Engineer: The target is a eukaryotic UBC core domain-containing protein: MTPGSSAAGSGVVVPRNFRLLEELERGEKGIGDGTVSYGMDDADDIYMRSWTGTIIGPHNTVHEGRIYQLKLFCDKDYPEKPPSVRFHSRINMTCVNHETGAVDPKKFSVLANWQREYTMEYILTQLKKEMASPQNRKLVQPPEGTFF

The starting minibinder is: QRSEEEEKGVEEVREIMREIFKKFKGFTKRLRRLYKKVLKFWIREKLEDEEDIEFFLKLVEEQ

Analyst: Every structure and effect here comes from comparing computed models, not from measurement.

Engineer: What does E19R/Y35H do to the binder?

Analyst: It is predicted to be tolerated, with no real change, so the starting design remains the running best. In helix 1, Glu19 has no stable partner, and Arg19 only grazes target Val14. In helix 2, His35 rests against target Leu21, as Tyr35 does.

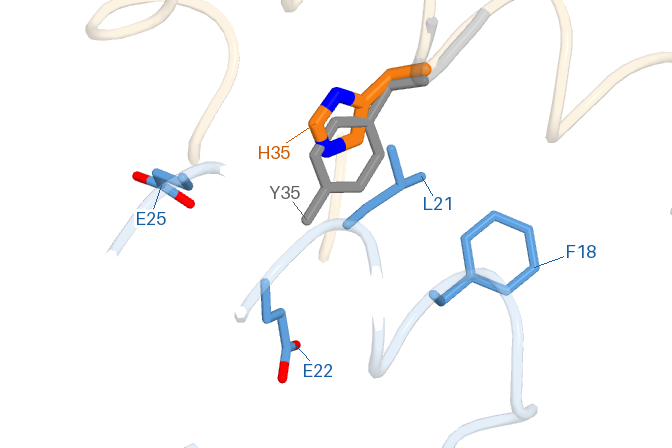
Y35H near target Phe18, Leu21, Glu22 and Glu25, with the old side chain gray, the new one orange and target residues blue. Dashes in these pictures mark polar contacts in a single prediction; the text counts only contacts that most of the models share.

Engineer: And E19W/F41H?

Analyst: The modelled interface improves greatly, and this mutant becomes the running best. Trp19 reaches target Val14, Phe18 and Glu22 from a previously idle position. In helix 2, His41 keeps the phenylalanine's packing against target Ile46 and Tyr47 and adds a hydrogen bond to Tyr47. Both the broad indole and the polar ring plausibly help, though their shares cannot be separated.

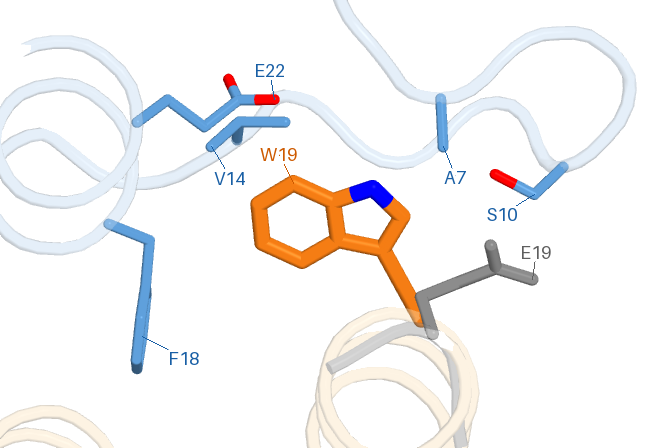
E19W beside target Val14, Phe18 and Glu22.

Engineer: What about E15F/W42L?

Analyst: It is predicted to be severely damaging. In the running best, Glu15 in helix 1 touches target Val12, and Trp42 in helix 2 covers target Pro15 and Phe18. The mutant cannot be placed reliably, so its contacts are unknown. Leucine may be too small for that hydrophobic patch, but Phe15 could also be responsible.

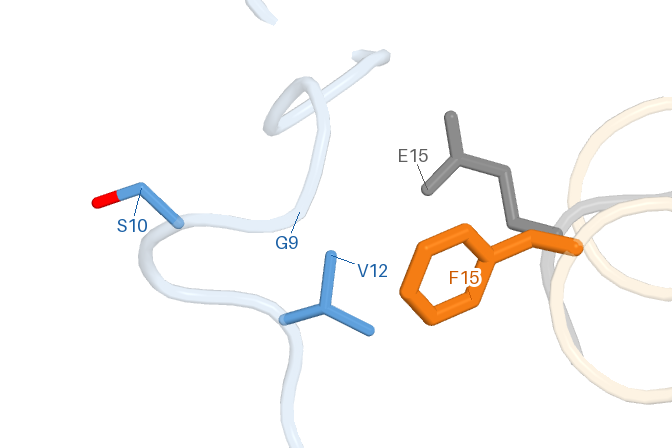
E15F near target Gly9, Ser10 and Val12.

Engineer: How does E12F/I16V fare?

Analyst: It is expected to reduce affinity. In helix 1, Ile16 spans target Val12, Pro15 and Phe18, whereas the shorter Val16 reaches only Phe18. Phe12, replacing an unengaged glutamate, merely brushes target Val12, Val13 and Pro15, probably too lightly to compensate.

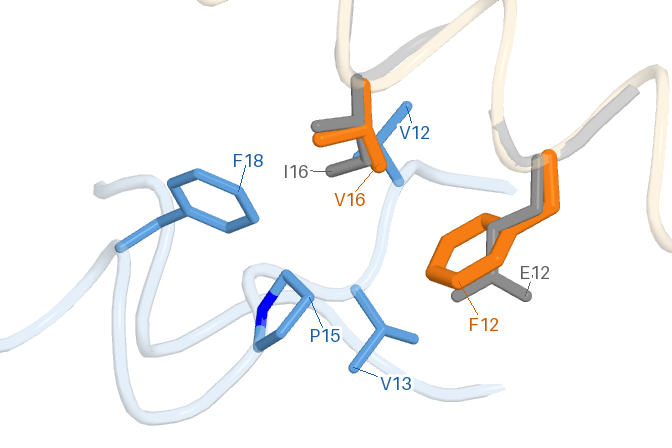
I16V and E12F with target Val12, Val13, Pro15 and Phe18.

Engineer: What happens with I20K/F27L?

Analyst: A large predicted loss. Lys20 in helix 1 keeps isoleucine's contact with target Phe18 and adds a salt bridge to target Glu22, while Leu27 in the loop meets target Glu25 as Phe27 does. However, binder Trp19 loses its packing against target Phe18, so the long lysine may be disturbing its neighbour.

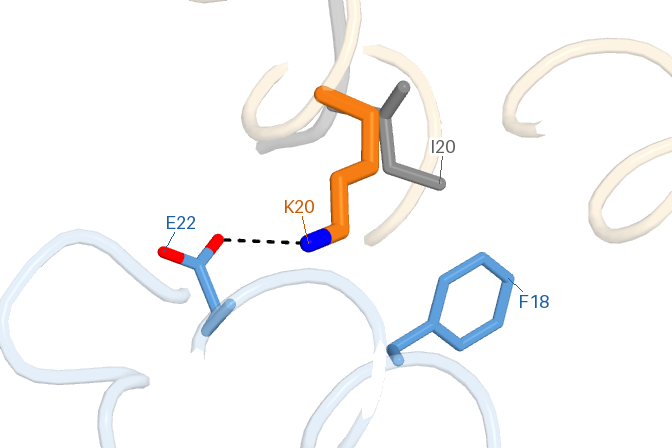
I20K beside target Phe18 and Glu22.

Engineer: And W19L/H41M?

Analyst: The modelled interface deteriorates. Leu19 holds none of the tryptophan's contacts, and Met41 lies against target Ile46 and Tyr47 without the hydrogen bond. Binder Ile16 also leaves target Pro15. Hydrophobic character alone seems insufficient for this pair of positions.

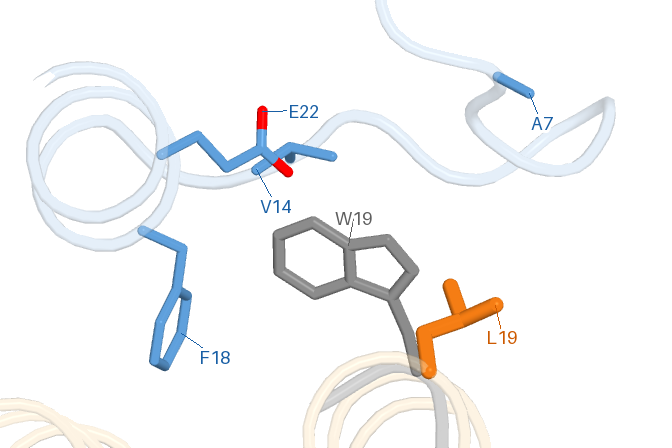
W19L near target Val14, Phe18 and Glu22.

Engineer: What does E12D/L31V give?

Analyst: A predicted loss. Asp12 only skims target Val12. In helix 2, Leu31 contacts target Glu25, while Val31 also meets target Leu24 and Glu28, and binder Leu34 gains target Met40 and Ile46. These added contacts do not explain the result.

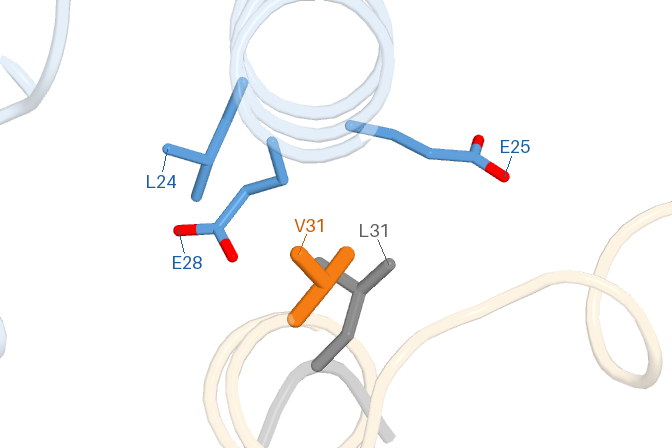
L31V with target Leu24, Glu25 and Glu28.

Engineer: How about Y35H/H41I?

Analyst: This pair is predicted to be damaging. His35 retains target Leu21 but lacks the hydrogen bond to target Glu25 that Tyr35 makes in the running best. Ile41 keeps target Ile46 and gives up Tyr47. Binder Lys23 also loses its salt bridge to target Glu25, and binder Lys37 its contact with target Ile46. Since Y35H is tolerated alongside E19R, position 41 is the likelier cause, although the background differs.

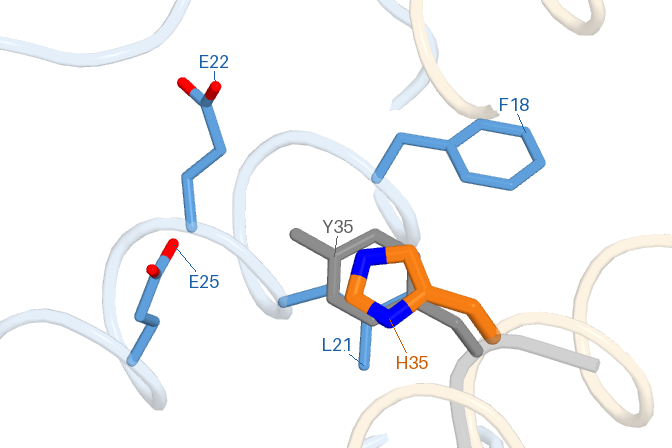
Y35H beside target Leu21 and Glu25.

Engineer: And W19R/H41E?

Analyst: It is expected to reduce affinity. Arg19 finds no lasting partner in place of the tryptophan's packing. Glu41 still hydrogen-bonds to target Tyr47 but misses Ile46, and binder Glu15 and Ile16 lose target Val12 and Pro15, respectively. The hydrogen bond and some new packing by binder Leu31 and Leu34 apparently cannot replace the rings.

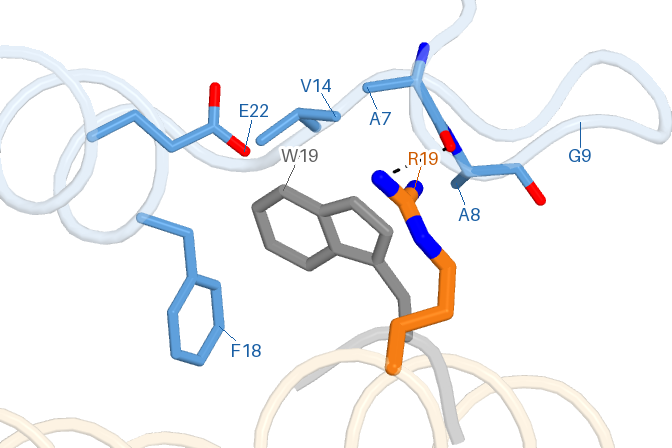
W19R near target Val14, Phe18 and Glu22.

Engineer: What comes of L34Y/L39G?

Analyst: The modelled interface deteriorates sharply. Both positions lie in helix 2. Leu34 sits against target Leu21, but the bulkier Tyr34 meets target Leu24, Met40 and Ala43 instead. Gly39 gives up nearly all of leucine's contact with target Phe18, and glycine may also weaken the helix. Either mutation could account for the loss.

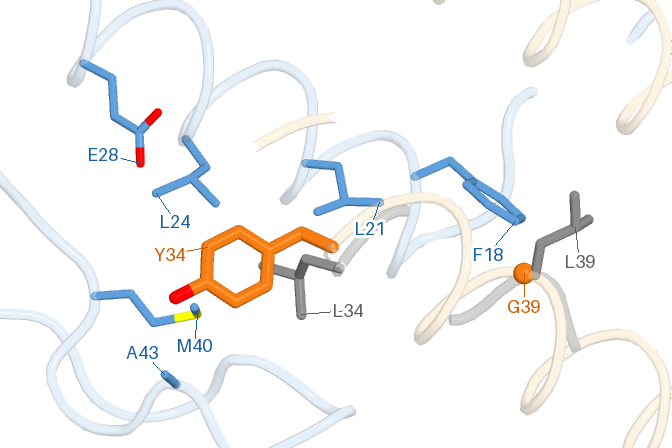
L34Y and L39G with target Phe18, Leu21, Leu24, Met40 and Ala43.

Engineer: How does K23R/K58S fare?

Analyst: It is expected to enhance affinity, and both mutations join the running best. Arg23 in helix 1 keeps lysine's salt bridge to target Glu25, while position 58 in helix 3 has no stable target contact with either residue. Binder Glu15 loses target Val12. Arginine's broader charged group may suit this acidic patch, but the contacts offer no clear explanation.

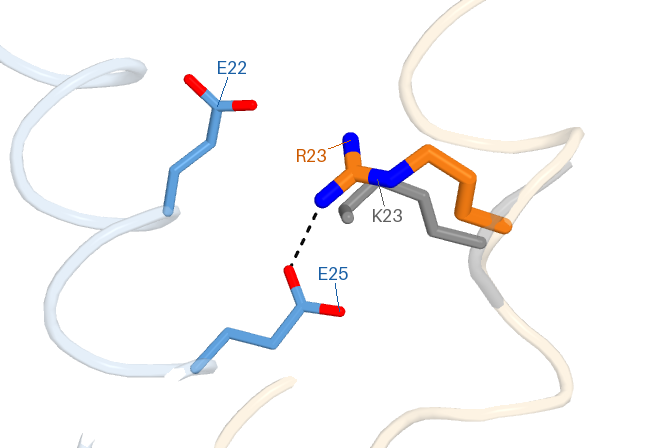
K23R beside target Glu22 and Glu25.

Engineer: What about F27Y/H41A?

Analyst: A predicted loss. Tyr27 lies against target Glu25 just as Phe27 does, but Ala41 scarcely reaches target Ile46 and loses both packing and hydrogen bonding with Tyr47. Binder Glu45 picks up a hydrogen bond to that tyrosine, which seemingly does not make up for the missing ring.

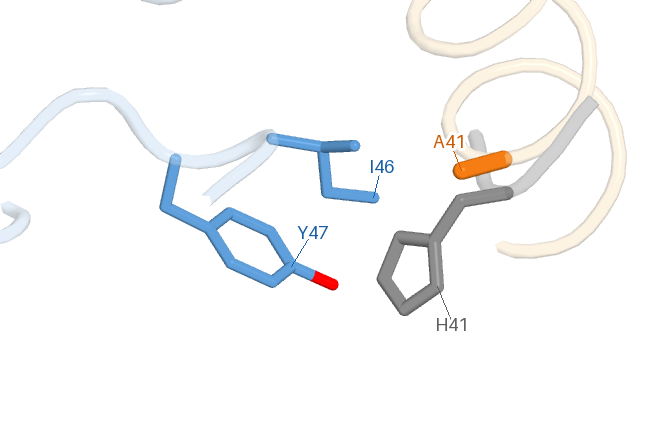
H41A near target Ile46 and Tyr47.

Engineer: And I20S/F27D?

Analyst: A predicted gain, making this mutant the running best. Ser20 still touches target Phe18, and Asp27 stays against target Glu25 despite their like charges. The benefit may be indirect: binder Arg23 adds packing and a salt bridge with target Glu22, and binder Phe24 now meets target Leu21. The smaller side chains perhaps let these neighbours settle closer.

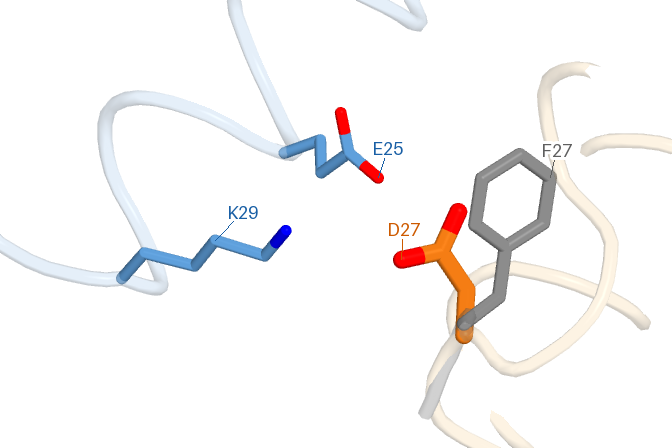
F27D beside target Glu25 and Lys29.

Engineer: What does T28S/Y35R do?

Analyst: It is predicted to be damaging. In the loop, Ser28 turns threonine's faint contact with target Glu28 into a hydrogen bond. But Tyr35 now covers target Phe18 and Leu21, and Arg35 keeps only Leu21. Binder Ser20 also comes off target Phe18, and binder Asp27 off target Glu25. The lost packing probably outweighs the new bond.

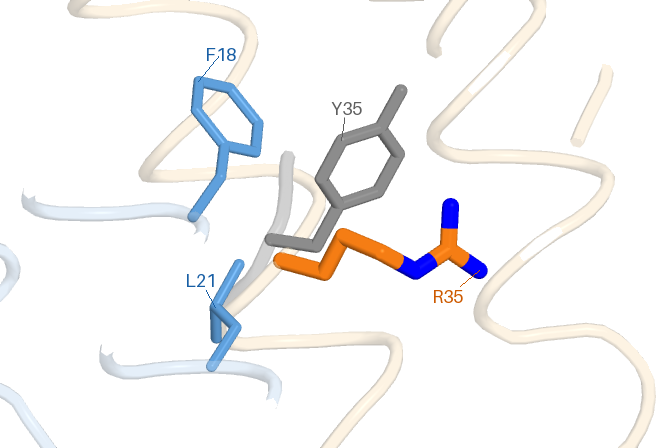
Y35R with target Phe18 and Leu21.

Engineer: And K29P/Y35R?

Analyst: The modelled interface deteriorates. Neither lysine nor proline at position 29, early in helix 2, engages the target. Arg35 again misses target Phe18, and binder Ser20 and Asp27 lose the same contacts, although binder Phe24 gains target Glu25. A backbone effect from proline cannot be excluded.

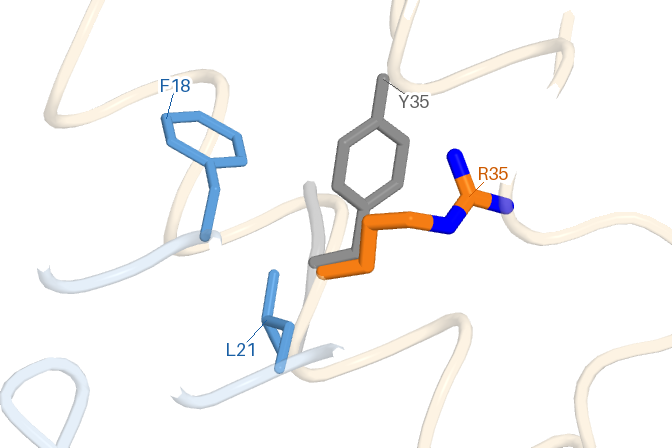
Y35R near target Phe18 and Leu21.

Engineer: How about E15Q/Y35R?

Analyst: It is expected to reduce affinity. Gln15 reaches target Val12, which Glu15 no longer does, but the same losses recur at binder positions 20, 27 and 35. With different partner mutations giving the same result, replacing the aromatic ring with arginine is the likely common cause.

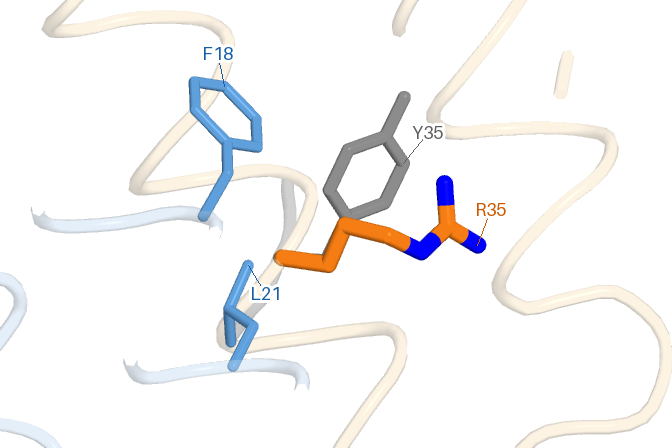
Y35R beside target Phe18 and Leu21.

Engineer: Which design is best overall?

Analyst: The one carrying E19W/I20S/K23R/F27D/F41H/K58S, a large predicted gain over the start, with a confidently modelled interface: QRSEEEEKGVEEVREIMRWSFKRFKGDTKRLRRLYKKVLKHWIREKLEDEEDIEFFLSLVEEQ

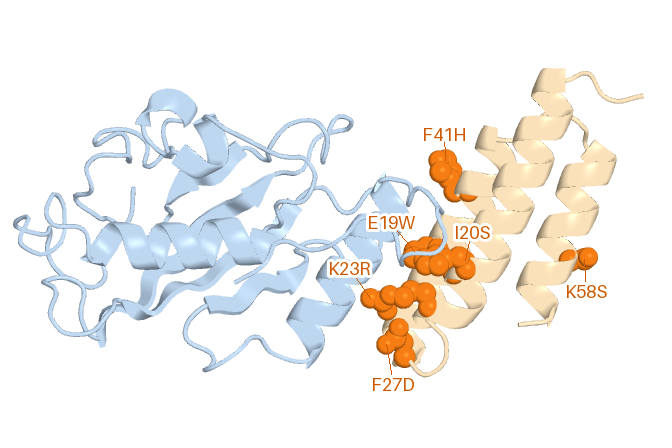
The whole final complex, with the target pale blue, the binder pale orange and side chains that differ from the start as orange spheres.

Engineer: What does this target want from a binder?

Analyst: The predictions favor hydrophobic cover over target Pro15, Phe18 and Leu21, supplied by binder Ile16, Trp19 and Phe24 in helix 1 and Leu34, Tyr35, Val38, Leu39 and Trp42 in helix 2. Large aromatics appear to suit positions 19, 35 and 42, and isoleucine or leucine suits 16, 31, 34 and 39. At 41 they favor histidine, which both packs against target Ile46 and Tyr47 and hydrogen-bonds to the latter. Positive side chains meet the acidic rim, binder Arg23 with target Glu22 and Glu25, and binder Lys37 with target Asp44. Small polar residues at 20 and 27 are favored as a pair.

They disfavor mutants that shorten binder Ile16, Leu31, Leu39 or Trp42, replace Trp19 or His41, or introduce lysine at 20, tyrosine at 34 or arginine at 35. Because the mutations come in pairs, each single-position preference remains an inference.